Client: The target is the addiction module toxin RelE from Gammaproteobacteria: MRIITMQEKELIYKGDTEKKLESFPAEQREKFVADLVRLQYGLQPMMKTKSMQGLGKGVIEICKNGKPAYRVVYVIKDEKVYVLEAFVKTSNQTDSKHEKTIKQRYRDI

The starting design is a 77-residue minibinder: EESLENASAASMKRRIATLVRIIRRLQRKYGIDETEFGFFLESYRGMSDREAYRELIRFLALVLAEADAREARRRRQ

In silico complex, binder last:
Amino acid sequence: MRIITMQEKELIYKGDTEKKLESFPAEQREKFVADLVRLQYGLQPMMKTKSMQGLGKGVIEICKNGKPAYRVVYVIKDEKVYVLEAFVKTSNQTDSKHEKTIKQRYRDI
Amino acid sequence: EESLENASAASMKRRIATLVRIIRRLQRKYGIDETEFGFFLESYRGMSDREAYRELIRFLALVLAEADAREARRRRQ
């Protein structure tokens, strides 16, 4: 077994994001949790990611596509992984409510 | 607004259960040796849930690194 020598980043769920993530079906929840732990140790997510424009520097969305689709948005700052939003995507368009929430939580860091 | 440090006892137990499930699933999927994790599970009695959670994060990170490496080799075949 390899020893991981990198410093573990703290995982911080902003607002209701942990509760939202807990409400995902187990398969999706476990994949997102695995990717968040990867991020805690400086590894890359295995699921697709999208860099978010205009929501804060370094804000990234992890995407689980499908019907329905799932999204978890994070930023890494000051050796912490902040989860800024978690939601079920119900349309092909970005929900402006989620973007407003992400911007607010980013500013609160 | 942020309550992560004060998670309820029930919430912490749910986090722990989720981590254990992921670890076991990955070990089974990729043929990763389960002996060390088995010893950890037997010996963490006496840890607080928060301590157990922190150690499970470390175990999962190690299993993820190994699983990712095995997945990469599988895809090159």
């Amino acid at each position: 077994m390899r020893i991981i020598t990198m410093q573990e980043k703290e995982l911080i769920y902003k607002g209701d994001t942990e509760k939202k993530l807990e409400s995902f079906p187990a398969e999706q929840r476990e994949k997102f949790v695995a990717d968040l732990v990867r991020l805690q140790y400086g590894l890359q997510p295995m699921m697709k990611t999208k860099s978010m424009q205009g929501l804060g520097k370094g804000v990234i969305e992890i995407c689980k596509n499908g019907k329905p689709a799932y999204r978890v948005v994070y930023v890494i700052k000051d050796e912490k992984v902040y989860v800024l939003e978690a939601f079920v995507k119900t349309s092909n368009q970005t929900d402006s409510k989620h973007e407003k929430t992400i911007k607010q939580r980013y500013r609160d860091i | 607004e942020e309550s992560l440090e004060n998670a309820s006892a029930a919430s912490m137990k749910r986090r722990i259960a989720t981590l254990v499930r992921i670890i076991r699933r990955l070990q089974r999927k990729y043929g990763i040796d389960e002996t060390e994790f088995g010893f950890f599970l037997e010996s963490y009695r006496g840890m607080s849930d928060r301590e157990a959670y922190r150690e499970l994060i470390r175990f999962l990170a190690l299993v993820l690194a190994e699983a990712d490496a095995r997945e990469a080799r599988r895809r090159r075949q």

How does it sit on the target?

Consultant: It mainly uses two helices. In helix 1, R14 and R15 form salt bridges with RelE's E22 and E18, R21 and R25 pair with RelE's E30, and T18 and I22 rest on RelE's V33. Helix 3 lays I57, L60, A61 and L64 over a patch around target V37 and Y41, while its D68 pairs with target R38. All structures and outcomes here are computed predictions, with no laboratory measurement behind them.

Client: What does L64→N do to the binder?

Consultant: L64 lies against target A34, V37 and R38. The edit is predicted to weaken binding, so the starting design stays. Asparagine keeps only the R38 contact, and a small polar amide probably suits this largely nonpolar patch poorly.

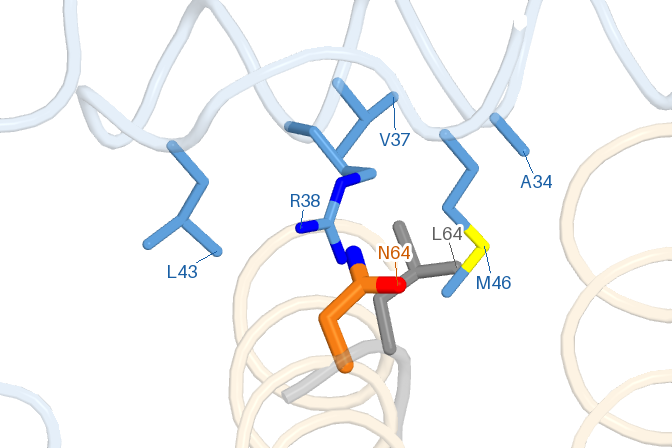
L64→N near target A34, V37 and R38, with the old side chain gray, the new one orange and target residues blue. Only one of the repeated predictions is pictured each time, with dashes for its possible hydrogen bonds; the text follows the consensus of the predictions, so the two can differ.

Client: And R21→S?

Consultant: R21 pairs with target E30 and lies near the positive target R29. This mutant is predicted to strengthen binding and becomes the best design so far. Serine hydrogen-bonds to E30, so it plausibly removes repulsion while keeping a polar link. Elsewhere, binder E1 gains a salt bridge with target K14.

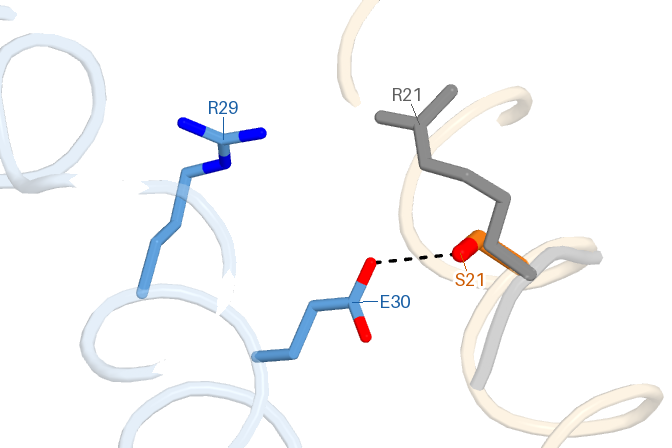
R21→S beside target R29 and E30.

Client: How about R14→K?

Consultant: R14 rests against target E22 and pairs with its charge. The swap is predicted to be neutral and is not kept. Lysine preserves the salt bridge, suggesting that either positive side chain serves, although binder E1 loses its link to target K14.

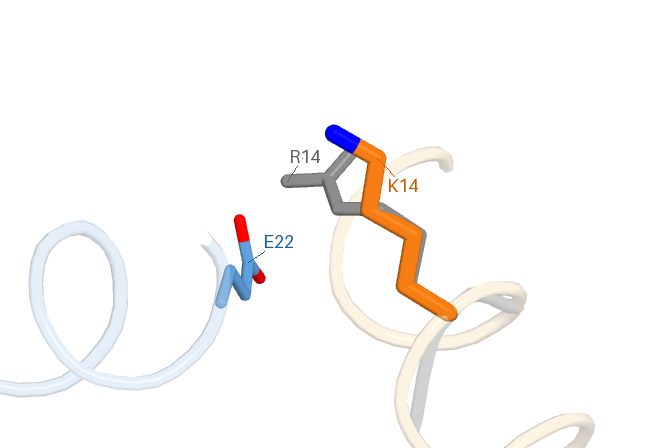
R14→K beside target E22.

Client: What about E2→L, I57→T and A65→I together?

Consultant: E2 grazes target Y13, I57 touches target E8 and V37, and A65 has no steady partner. The combination is predicted to be beneficial, and all three edits join S21 in the best design so far. L2 makes no lasting contact, T57 still meets V37, and I65 reaches target L43, while binder R54 gains a salt bridge with E8. Extra hydrophobic cover from I65 is a plausible reason, but no edit can be credited individually.

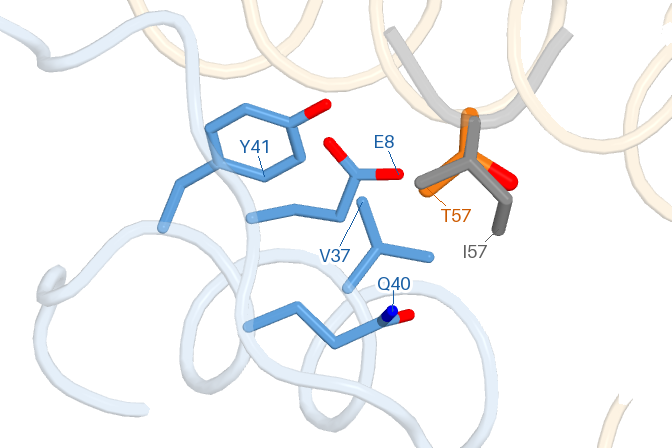
I57→T among target E8, V37, Q40 and Y41.

Client: From there, what happens with L2→K, I22→H and A61→W?

Consultant: L2 has no steady partner, I22 sits on target E30 and V33, and A61 on target Y41. This mutant is predicted to weaken binding greatly and is dropped. K2 stays free, H22 keeps E30 but loses V33, W61 still meets Y41, and binder T18 gains a hydrogen bond to target R29. Lost hydrophobic contact at 22 or crowding by tryptophan could each be responsible.

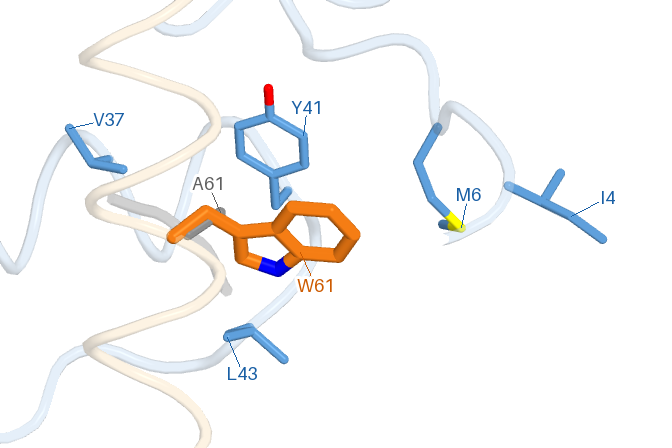
A61→W near target I4, V37, Y41 and L43.

Client: And L19→Q alone?

Consultant: L19 only brushes target V33 and V37. Predicted binding is about the same, and leucine stays. Glutamine brushes the same pair, so the position seems peripheral enough to accept a polar group.

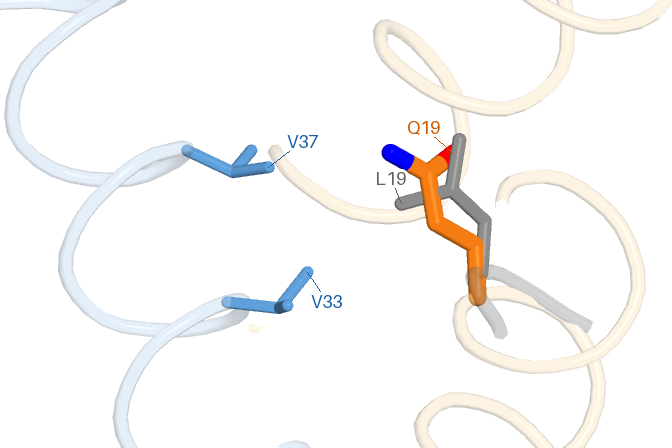
L19→Q near target V33 and V37.

Client: What do L2→W, R25→A and A61→L do?

Consultant: L2 is free of the target, R25 pairs with target E30, and A61 touches target Y41. Together they are predicted to be deleterious and are left behind. W2 finds no partner, A25 gives up the salt bridge, and L61 reaches target I3, I4, Y41 and L43. The binder shifts, its Y53 and T57 hydrogen-bonding to target Q40 and Y41 as its L64 leaves target V37. The lost charge pair or the shift may outweigh the added contacts.

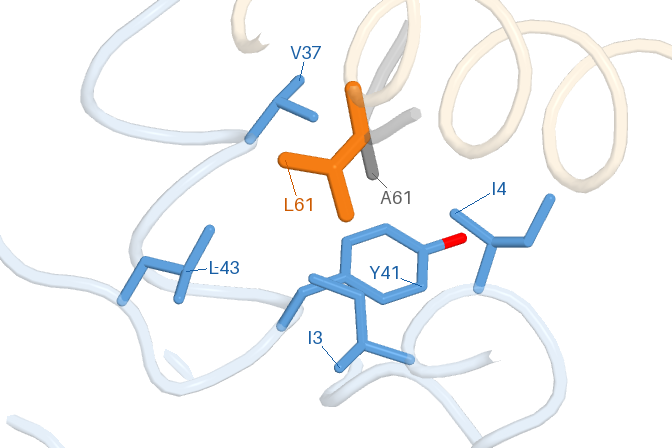
A61→L among target I3, I4, Y41 and L43.

Client: How do E1→Q, S3→Q and S11→N fare?

Consultant: E1 pairs with target K14, S3 skims target I12, and S11 hydrogen-bonds to target E18. The set is predicted to be neutral and is not adopted. Neither glutamine holds a contact, N11 only grazes target E18 and E22, and binder R15 comes off target Y13. These links probably contribute little.

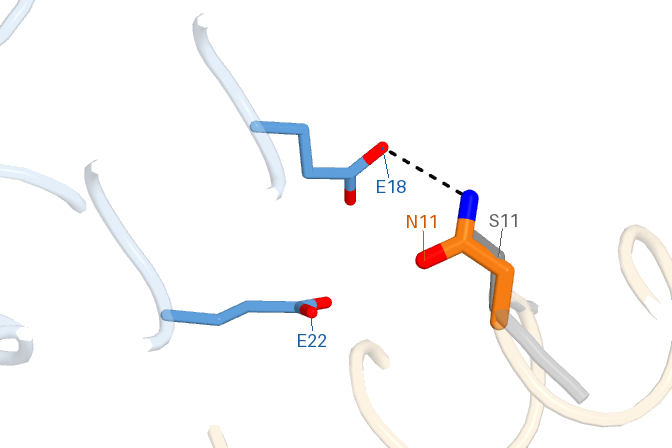
S11→N near target E18 and E22.

Client: What about R15→F, S21→D and R54→K?

Consultant: R15 touches target Y13 and pairs with target E18, S21 hydrogen-bonds to target E30, and R54 pairs with target E8. Binding is predicted to change little, so the best design so far stands. F15 lies against E18, D21 puts a negative charge near E30, K54 hardly reaches E8, and binder S11 loses its hydrogen bond. The contacts do not explain why all this is tolerated.

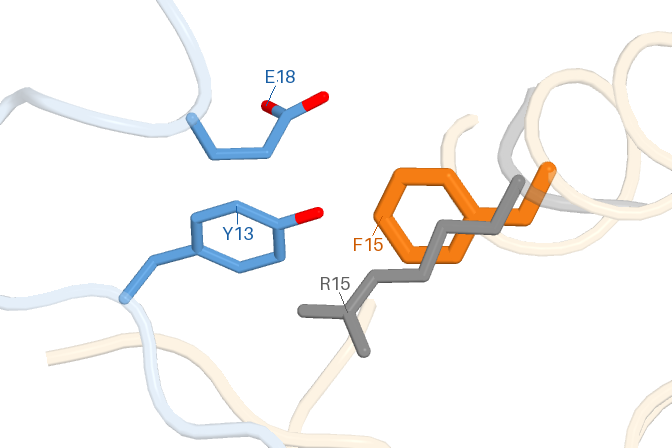
R15→F beside target Y13 and E18.

Client: And R14→M, R15→I and D68→E?

Consultant: The arginines pair with target E22 and E18, while D68 pairs with target R38 and touches target M46. This mutant is predicted to be strongly deleterious and is discarded. E68 keeps both partners, but M14 merely rests on target E22 and R29, and I15 skims target Y13 and V33. Binder T18 and Y53 gain hydrogen bonds, and binder L64 leaves target V37. Losing both arginine salt bridges at once is a likely cause, though the edits are not separated.

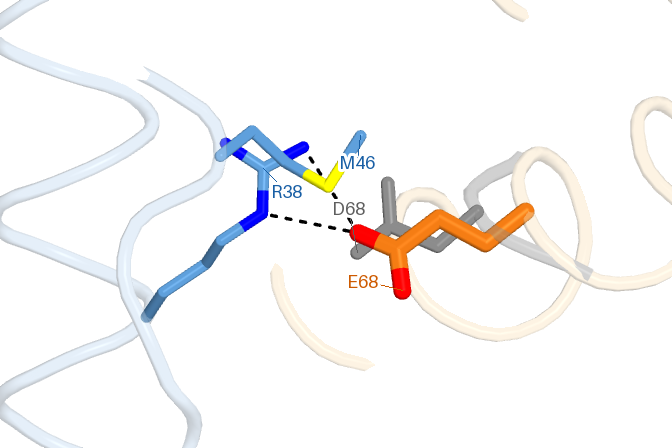
D68→E beside target R38 and M46.

Client: What does I23→M do?

Consultant: I23, in helix 1, has no stable contact with RelE. The edit is predicted to weaken binding, so isoleucine stays. Methionine makes no contact either, so the interface offers no explanation. It might disturb the binder's own packing.

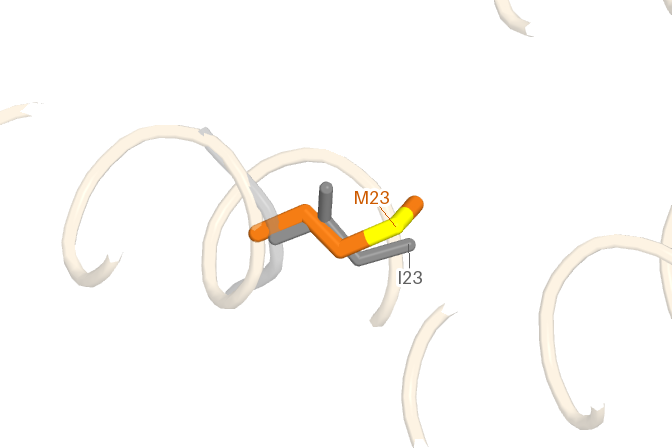
I23→M, with no target residue close enough to draw.

Client: How about L2→V, L4→R and L60→A?

Consultant: L2 and L4 are loop residues without steady partners, and L60 lies on target V37. The predicted effect is neutral, and none is carried forward. V2 and R4 stay unengaged, while A60 only grazes V37. Binder T57 and L64 may cover that valine well enough.

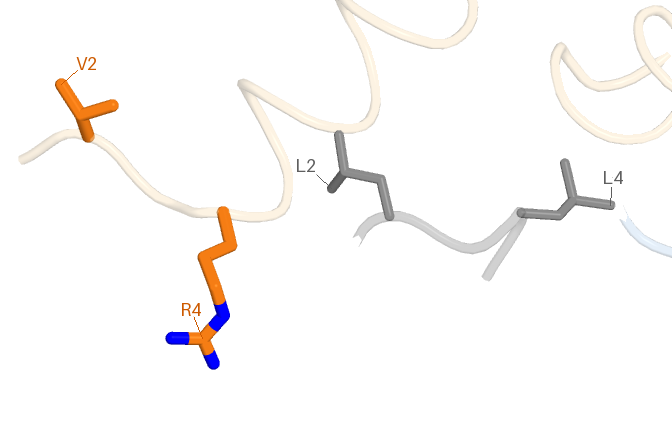
L4→R and L2→V, with the old binder laid onto the new pose and no target residue near enough to draw.

Client: And E1→L?

Consultant: E1 forms the salt bridge with target K14. Replacing it is predicted to be neutral, and glutamate remains. Leucine finds no partner, and binder R54 also loses its bridge to target E8, which suggests that neither pair is essential.

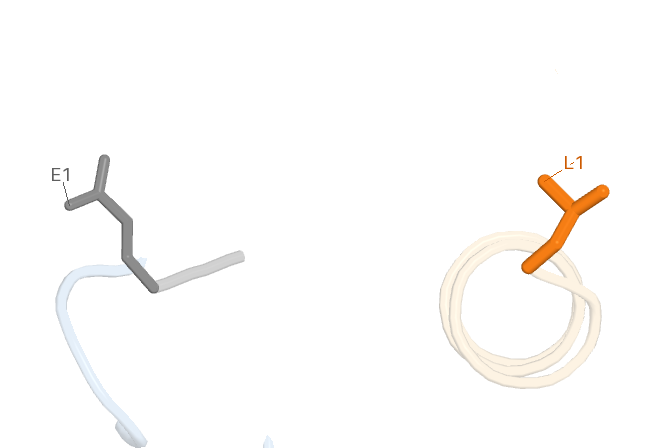
E1→L, with the old binder overlaid on the new pose and no target residue in range.

Client: What about S11→T?

Consultant: S11 hydrogen-bonds to target E18. Predicted binding holds about level, so serine stays. Threonine makes only glancing contact with E18, and binder R15 slips off target Y13. Water can often replace an exposed hydrogen bond, which may be why little changes.

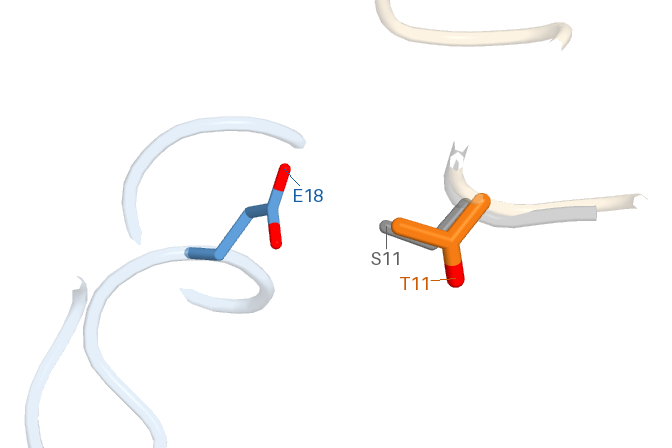
S11→T beside target E18.

Client: How does A7→L fare?

Consultant: A7 sits in the N-terminal loop with no regular target partner. The mutant is predicted to be neutral and is set aside. Leucine also finds nothing to lie against, so its extra bulk presumably goes unused. Binder S11 loses its hydrogen bond to target E18.

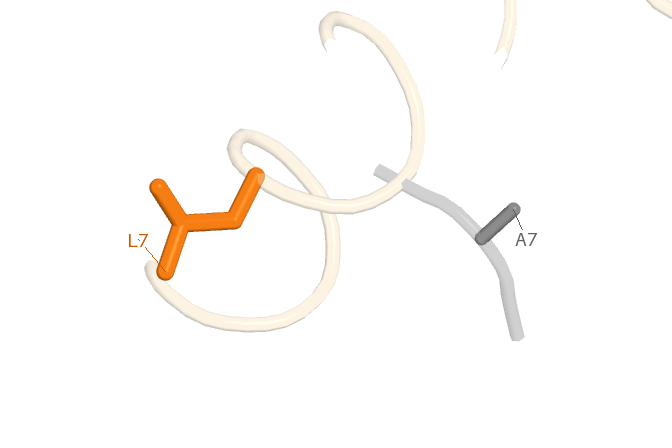
A7→L, with the old binder superimposed on the new pose and no target residue close enough to show.

Client: And L2→Q, N6→G and F59→L?

Consultant: None of these residues steadily touches RelE. The edits are predicted to leave binding much as it is and are not kept. Their replacements stay off the target too, and the salt bridge from binder R54 to target E8 disappears, again without evident cost.

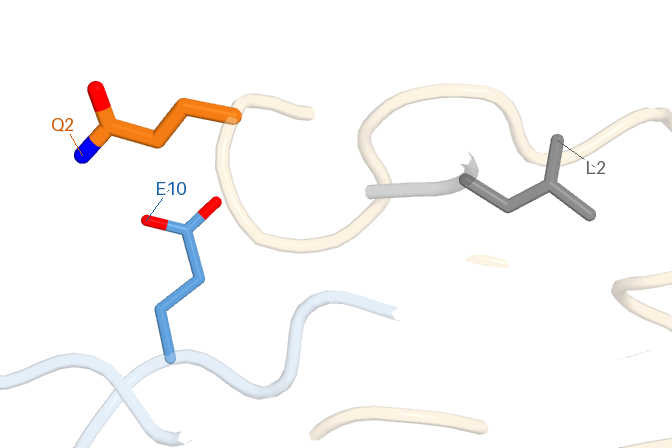
L2→Q near target E10, with the old binder laid onto the new pose.

Client: What happens with S3→Q, A61→V and L64→F?

Consultant: S3 skims target I12, A61 meets target Y41, and L64 covers target A34, V37 and R38. This combination is predicted to be neutral, leaving the best design so far unchanged. Q3 is free, V61 keeps Y41, and F64 keeps A34 and R38. Binder D68 loses target R38 and M46, while binder Y53 and T57 gain hydrogen bonds to target Q40 and Y41. Gains may offset losses, and phenylalanine, unlike asparagine, keeps position 64 hydrophobic.

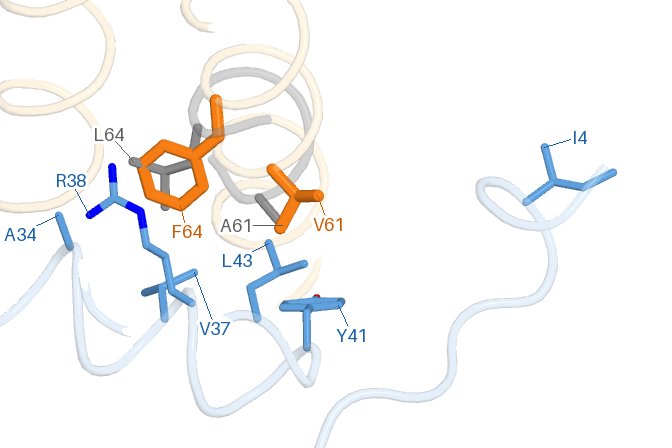
L64→F and A61→V near target A34, V37, R38 and Y41.

Client: What does R50→E do?

Consultant: R50 is in helix 3 with no lasting target contact. The charge reversal is predicted to be neutral and is not adopted. Glutamate has no partner either, probably lying too far from RelE for its charge to matter.

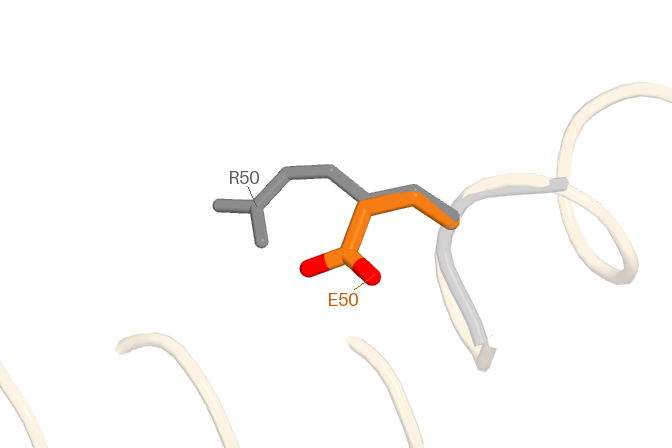
R50→E, with no target residue near enough to show.

Client: And E1→G?

Consultant: E1 pairs with target K14 in the best design so far. Removing its side chain is predicted to be neutral, so glutamate stays. Glycine makes no steady contact, and as with glutamine and leucine here, the salt bridge appears dispensable.

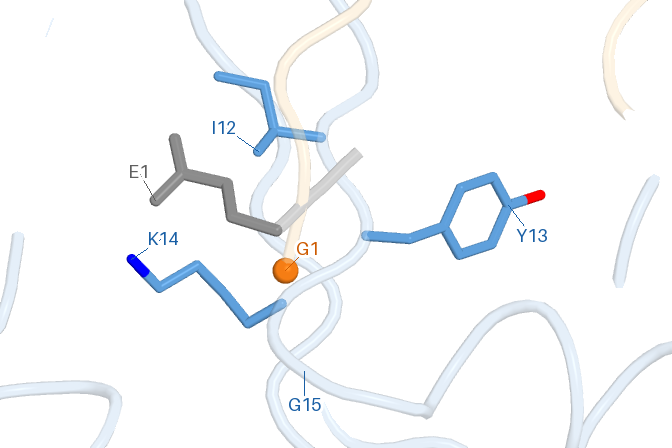
E1→G near target I12, Y13, K14 and G15.

Client: Which design is best overall?

Consultant: The one carrying R21→S, E2→L, I57→T and A65→I. It is predicted to bind more strongly than the starting design, and its interface is modelled with confidence.

Its sequence is: ELSLENASAASMKRRIATLVSIIRRLQRKYGIDETEFGFFLESYRGMSDREAYRELTRFLALVLIEADAREARRRRQ

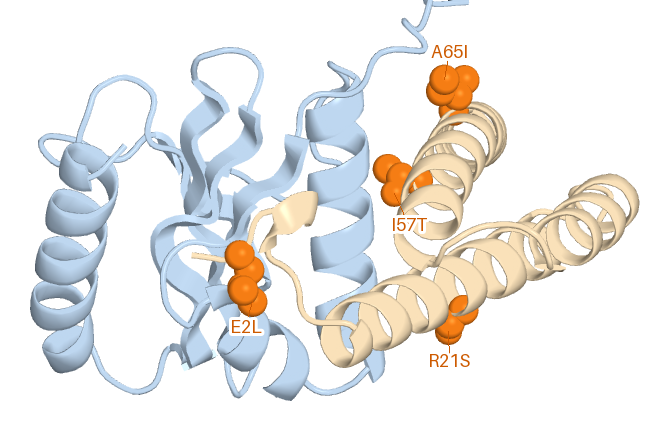
The whole final complex, with the target pale blue, the binder pale orange and side chains that differ from the start as orange spheres.

Client: So what does this target want from a binder?

Consultant: The predictions favor one helix that answers RelE's acidic residues and another that covers its nonpolar patch. On helix 1, that means positive side chains at 14, 15 and 25, facing target E22, E18 and E30, with hydrophobic I22 on target V33. Lysine serves at 14, and one neutral mutant lacks the charge at 15. At 21, near target R29, small polar serine is favored over arginine, the only gain traced to a single edit.

On helix 3, they favor a hydrophobic residue at 64 against target A34 and R38, and a compact one at 61 against target Y41. Binder T57 on target V37 and binder I65 on target L43 belong to a favored combination. The binder's N-terminal loop and positions 11, 19 and 50 tolerate the changes tried.

The predictions argue against asparagine at 64 and methionine at 23. Less certainly, because these edits come in groups, they also disfavor removing the charges at 14 and 15 together, histidine at 22, alanine at 25, and leucine or tryptophan at 61.